# Tuning a nanobody against a bacterial STAS/SEC14 domain-containing protein

Target sequence: MLEILDSRDDVIAIKMSHKITGADLETTMDCLVEALAKHEIIHVFVETEAIDGIEISALPSHMARAMPLFGKLDRFGRVAVVADQAWVRLESRLESALLPNISYRAYTPEEREQALAWACGISP

Starting nanobody: EVQLVESGGGLVQPGGSLRLSCAASGRTDDVLIMGWYRQAPGKGRELVAGIVPVNDTTGYADSVKGRFTISRDNAKNTLYLQMNSLRPEDTAVYYCAFSVGFFFLGGGDGFAYWGQGTLVTVSS

Predicted structure:
């Protein structure tokens, strides 16, 4: 399940929960691509809850859309991941090791408001 | 394309050790994170250990830290998980996975190439 959250124009804010469908992946990618067309630098806030898998049949199409963004990682400033599951926070920390030029932070649900404020550039 | 084959699972007493292997075939030069996931009966799949091949950064779930060690042999294209001091709660099907995506681009544990799994049972 995907929910698009209200945020600033240059901040993509989403919530992902339970099973992630192909439509959820397409909507996420549409938001990213649209924001990148409007802004030189964008930021991401991702909230996760009880992630229980991704629709495997949608992955090839999603990867075809995601691969061009790997060359545009300098277009991302701040990434905040709020996760109730410890393994999601672990995966985020590993991803941050690949991304020394992106400010990438993992948060617990109790820190949600702090994470959102930071992603929006409102607080340190 | 990447194909992954796990081996090394089995039945072991509490306090015992097992070493899991994941043999990869195909091209792995676009792999971002290599990891071991587990799925206990009736539960979701979770990342327990990961390694970033470009710089060998490792990360572990708190529940296995100090007991499990992830490593790789790039020449053999093989990922390992050394599991020591095994406990009944470590009982699960263990999967290796090679991730080619970032969580903040709409994918995470579902981007990966997956093996078929190997069963680890810890029982007295």
């Amino acid at each position: 399940m995907l929910e698009i959250l209200d945020s600033r124009d240059d901040v993509i804010a989403i919530k992902m929960s339970h099973k992630i469908t192909g439509a959820d992946l397409e909507t996420t990618m549409d938001c990213l691509v649209e924001a990148l067309a409007k802004h030189e630098i964008i930021h991401v806030f991702v909230e996760t809850e009880a992630i229980d898998g991704i629709e495997i049949s949608a992955l090839p199409s999603h990867m075809a859309r995601a691969m061009p963004l790997f060359g545009k990682l300098d277009r991302f400033g701040r990434v905040a991941v709020v996760a109730d599951q410890a393994w999601v926070r672990l995966e985020s920390r590993l991803e941050s090791a690949l991304l020394p030029n992106i400010s990438y932070r993992a948060y617990t649900p109790e820190e949600r408001e702090q994470a959102l404020a930071w992603a929006c550039g409102i607080s340190p | 394309e990447v194909q992954l084959v796990e081996s090394g699972g089995g039945l072991v007493q509490p306090g015992g050790s097992l070493r899991l292997s994941c043999a990869a075939s195909g091209r792995t030069d676009d792999v971002l994170i290599m990891g071991w996931y587990r799925q206990a009966p009736g539960k979701g799949r979770e990342l327990v250990a990961g390694i970033v091949p470009v710089n060998d950064t490792t990360g572990y779930a708190d529940s296995v830290k100090g007991r499990f060690t992830i490593s790789r042999d790039n020449a053999k294209n093989t990922l390992y998980l050394q599991m020591n001091s095994l406990r009944p709660e470590d009982t699960a099907v263990y999967y290796c996975a090679f991730s080619v995506g970032f969580f903040f681009l709409g994918g995470g544990d579902g981007f990966a190439y997956w093996g078929q799994g190997t069963l680890v049972t810890v029982s007295s």

The site combines the target's helices, including residues 59–73 and 87–98, with strand residues such as V44, V79 and Y104. The nanobody meets it through all three CDR loops and part of its framework.

All structures and binding effects here are computed predictions, not measurements. Numbering runs sequentially along each chain, with no antibody scheme, and mutations are always in the nanobody. Each trial is compared with the reference, the best design so far.

## 1. What do F104L and D109N do?

In CDR3, F104 sits among target V44, F76, V79, L99 and Y104, while D109 touches target W87.

Result: Predicted binding is weaker. N109 still meets W87, but L104 only grazes target V79 and Y104. Leucine may underfill this hydrophobic pocket.

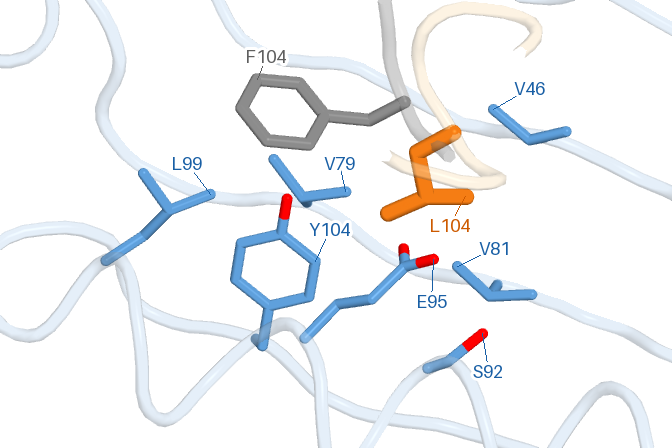
F104L near target V79, L99 and Y104, with the old side chain gray, the new one orange and target residues blue. Only one of the repeated predictions is pictured each time, with dashes for its possible hydrogen bonds; some don't hold up in repeat predictions, and the text doesn't count them.

## 2. How do F102L and F103L fare?

In CDR3, F102 touches target F70, E95, L98 and L99. F103 meets target T48, V88 and E91, and its backbone hydrogen-bonds to E95.

Result: Predicted binding is stronger, and both mutations enter the reference. L102 gives up only target L98, while L103 switches to target V81 and keeps the hydrogen bond. Smaller hydrophobic side chains may fit more comfortably here.

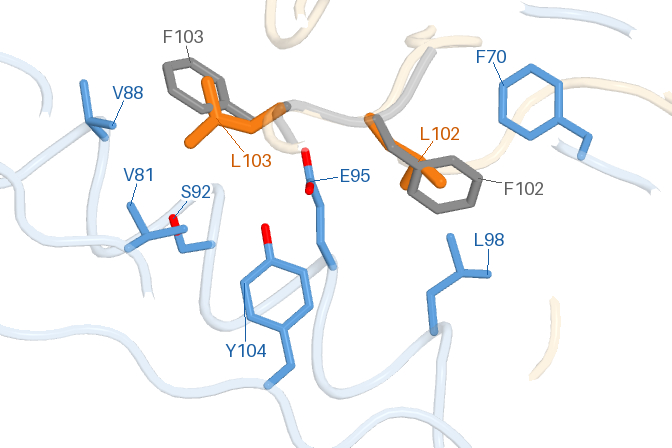
F102L and F103L near target F70, V81 and E95.

## 3. What about F104L with L105I?

F104 occupies its pocket, and neighboring L105 contacts target L69, F70 and F76, with a backbone hydrogen bond to target H62.

Result: This is a much poorer predicted binder. L104 loses target L99 and Y104, and I105 trades target F76 for A66. The pocket again seems underfilled, though isoleucine may share the blame.

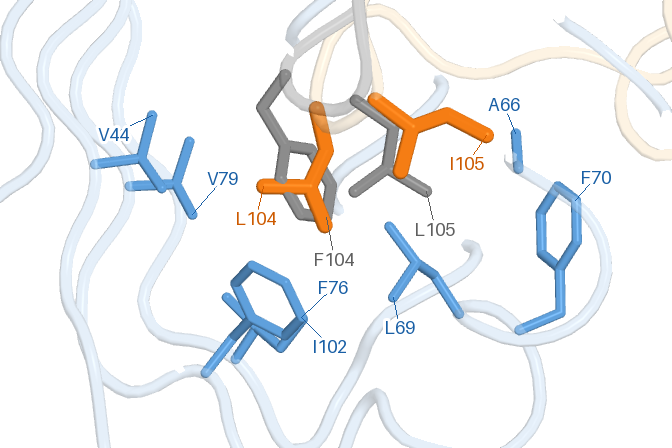
F104L and L105I near target V44, F70 and F76.

## 4. What follows from G50A and G106D?

G50 in CDR2 grazes target L94. G106 in CDR3 lightly touches target L25, T28, I54 and H62.

Result: Predicted binding is far weaker. No reliable binding arrangement emerges. Aspartate may bring bulk and charge into a tight, largely nonpolar space.

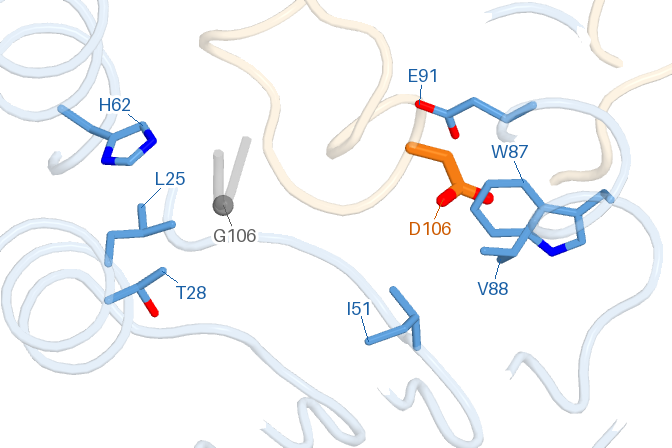
G106D near target L25, T28 and H62, with the variant laid onto the earlier pose.

## 5. How do V54S and V100I compare?

V54 in CDR2 just reaches target L98, and V100 in CDR3 skims target M63 and F70.

Result: The pair makes a better predicted binder and is kept. S54 remains peripheral, while I100 rests against target M63. Isoleucine's extra carbon plausibly closes a gap.

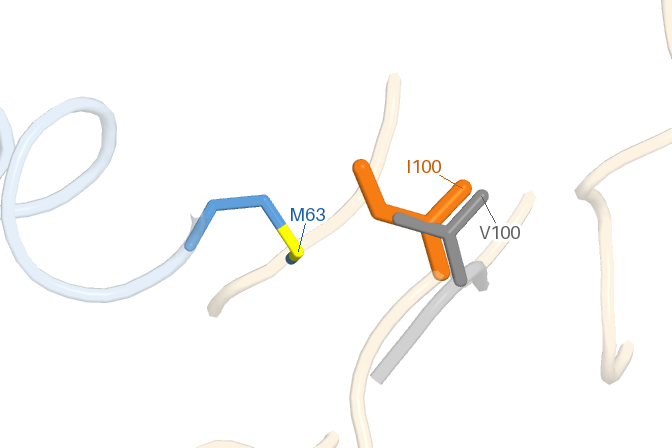
V100I beside target M63.

## 6. What happens with G101M and D109G?

In CDR3, G101 has little contact beyond brushing target E95. D109 touches target W87 and makes a backbone hydrogen bond to E91, whose negative charge lies near its own.

Result: Predicted binding is stronger, and both mutations carry forward. M101 reaches target M63, A66 and F70, while G109 only grazes E91. Added hydrophobic contact, relief of charge repulsion, or both could be responsible.

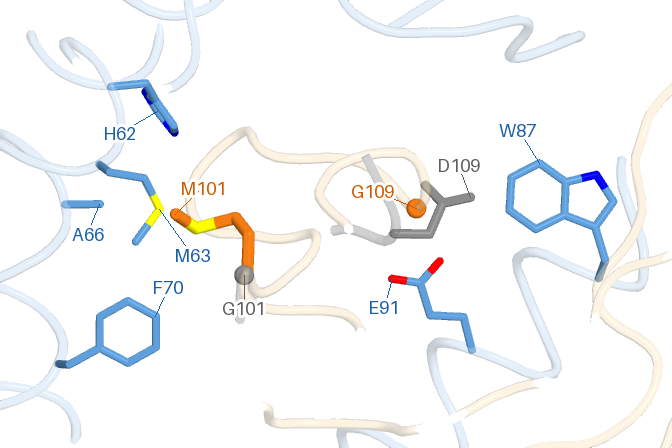
G101M and D109G near target M63, F70, W87 and E91.

## 7. What do L32F and L105A change?

L32 in CDR1 touches target F70 and L98. L105 lies against target L69, F70 and F76.

Result: Predicted binding becomes much weaker. The nanobody repositions, and although F32 adds target M63, A105 only brushes target M16. Shortening L105 probably removes an anchor.

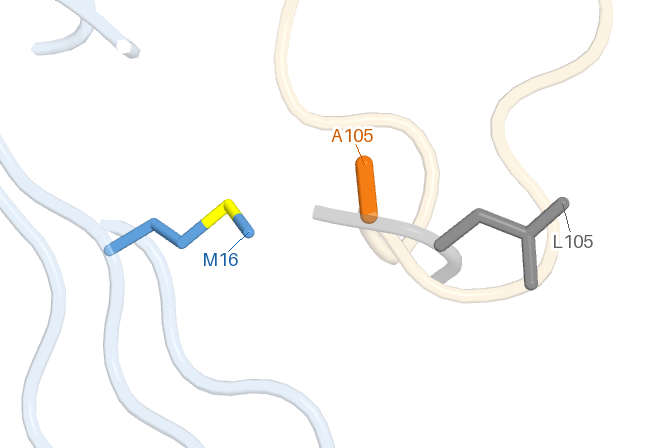
L105A near target M16, with the old binder laid onto the new pose.

## 8. How about T57N and L103M?

T57 in CDR2 touches target A97. L103 meets target V88, E91 and S92, with its backbone bonded to E95.

Result: The variant is a far poorer predicted binder. Both positions keep their partners, and M103 even adds target V81, so the contacts leave this loss unexplained.

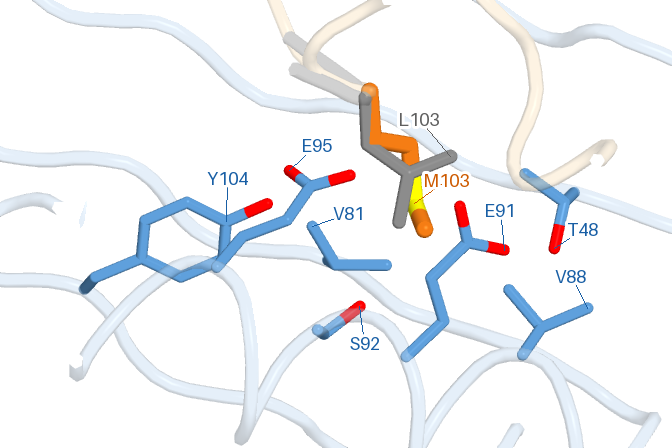
L103M near target V81, V88, E91 and S92.

## 9. Where do G106N and F111Y lead?

In CDR3, G106 skims target M16, L25, T28 and H62, while F111 contacts target L25, I54, L59 and H62.

Result: Predicted binding is much weaker. N106 presses against H62, and Y111 keeps only L59 while adding target M63. Both add bulk and polarity, which this greasy region may tolerate badly.

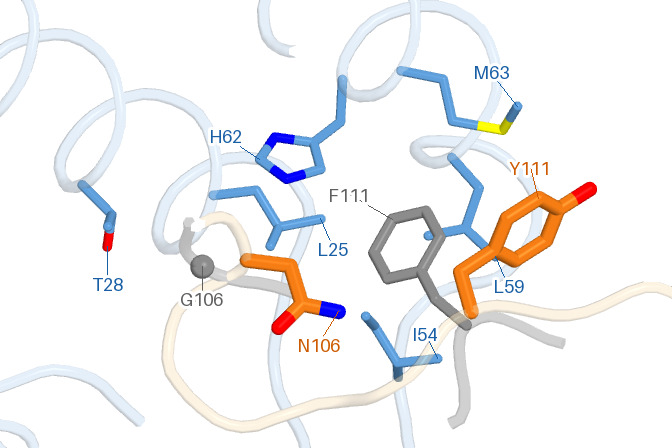
G106N and F111Y near target L25, I54, L59 and H62.

## 10. What comes of L102S and F104D?

L102 touches target F70, L73, E95 and L99, and F104 fills its pocket.

Result: This pair gives a much poorer predicted binder. The complex cannot be modelled with confidence. Small polar side chains presumably leave hydrophobic space empty, and burying aspartate's charge would be costly.

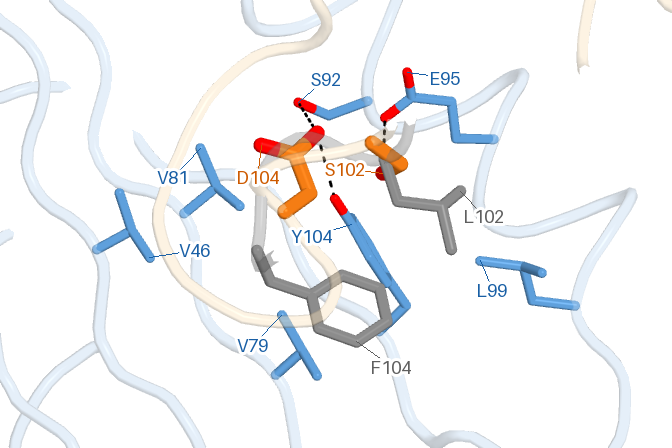
L102S and F104D near target V79, E95, L99 and Y104.

## 11. What is the effect of M101R and L102W?

M101 lies along target M63, A66 and F70, with L102 reaching between target F70 and L99.

Result: Predicted binding is far weaker. Again the placement is uncertain. Arginine may be too polar for this patch, or tryptophan too large.

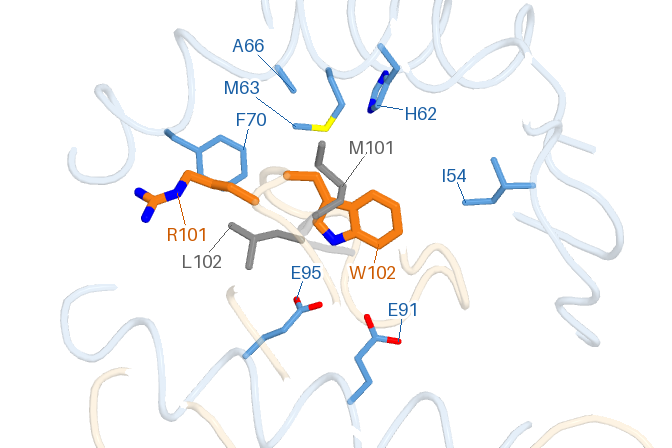
M101R and L102W near target M63, F70 and E95, with the variant laid onto the earlier pose.

## 12. How do V52W and F104E perform?

V52 in CDR2 contacts target L94 and L98, while F104 is surrounded mainly by nonpolar side chains.

Result: A far poorer predicted binder emerges. The nanobody moves, and W52 meets target L99 instead. E104 hydrogen-bonds to target Y104 but retains only F76 for packing and approaches negatively charged target E95. The bond probably cannot offset those costs.

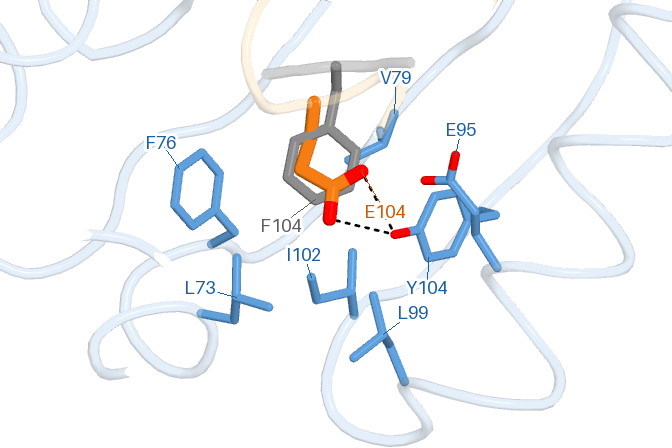
F104E near target F76, E95 and Y104.

## 13. What do G106V and G107V bring?

Both CDR3 glycines graze target L25, with G106 also near target H62 and G107 near target I54.

Result: Predicted binding turns much weaker. V106 meets H62, V107 makes only light contacts, and the nanobody's L105 loses target F76. Even nonpolar additions fare badly, suggesting the loop needs glycine's compactness or flexibility.

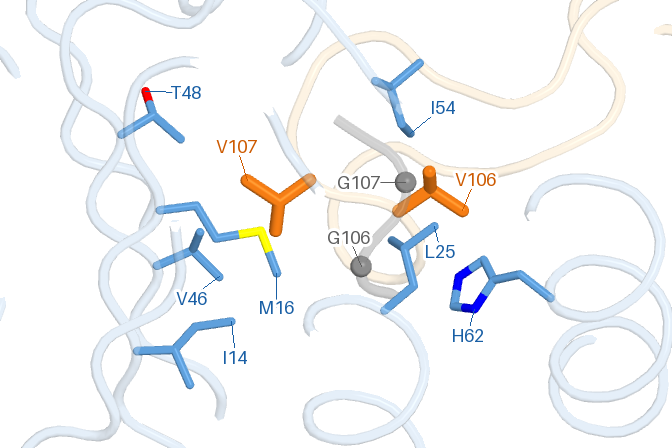
G106V and G107V near target M16, I54 and H62.

## 14. What happens with M101F and L102P?

M101 and L102 both touch target F70, with M101 also covering target M63 and A66, and L102 target L73, E95 and L99.

Result: The design is a much poorer predicted binder. F101 turns toward target L59 and H62, keeping M63, while P102 loses L73 and E95. The aromatic ring or proline's rigid backbone may distort the loop's fit.

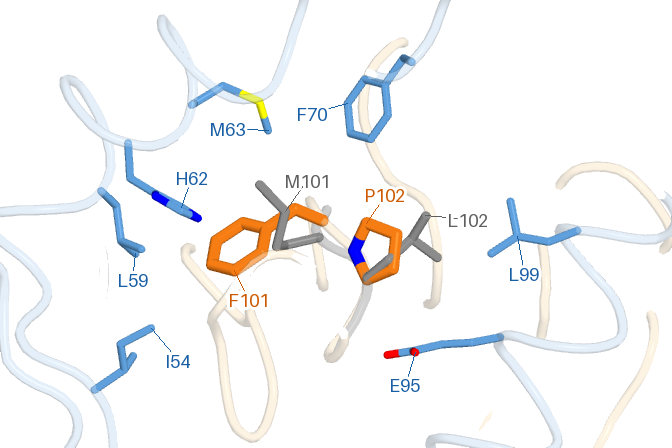
M101F and L102P near target L59, M63, F70 and L99.

## 15. How do I33H and G50V fare?

I33 in CDR1 contacts target L94 and E95, and G50 lightly touches the same L94.

Result: Predicted binding is far weaker. H33 hydrogen-bonds to E95 and V50 takes over L94, but the framework's E46 and L47 lose target W87 and E91, respectively. Bulk at position 50 may disturb the seating, which would also fit trial 4.

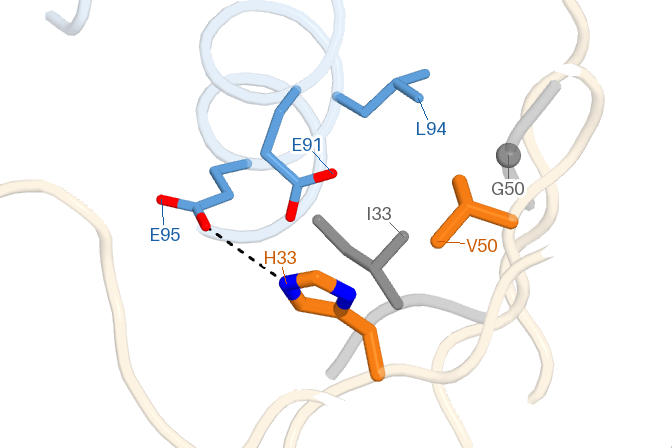
I33H and G50V near target E91, L94 and E95.

## What this target wants

The best design comes from trial 6 and carries V54S, V100I, G101M, F102L, F103L and D109G. It is a much better predicted binder than the start, with a confidently modelled interface.

Final nanobody: EVQLVESGGGLVQPGGSLRLSCAASGRTDDVLIMGWYRQAPGKGRELVAGIVPSNDTTGYADSVKGRFTISRDNAKNTLYLQMNSLRPEDTAVYYCAFSIMLLFLGGGGGFAYWGQGTLVTVSS

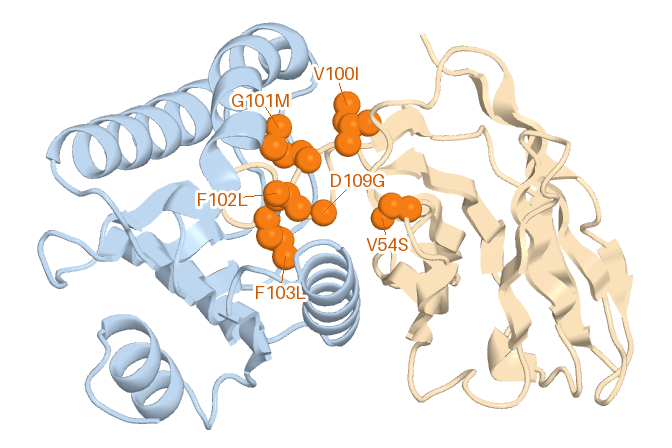
The final complex, with the target pale blue, the nanobody pale orange and side chains that differ from the start as orange spheres.

Because mutations came in pairs, individual preferences remain inferences. The predictions favor a hydrophobic CDR3 of well-matched sizes: I100 and M101 against target M63, leucines at 102 and 105 around target F70, L103 beside target V88, F104 in the pocket by target V79, and F111 against target L59. The nanobody's backbone hydrogen-bonds to target E95 and H62, while its L32, I33, L47 and V52 cover the target's 87–98 helix.

They also favor glycine at nanobody positions 50, 106 and 107, and no negative charge at 109, beside target E91. They disfavor shrinking F104 or L105, placing charge at 101 or 104, and giving up hydrophobic packing for a single hydrogen bond.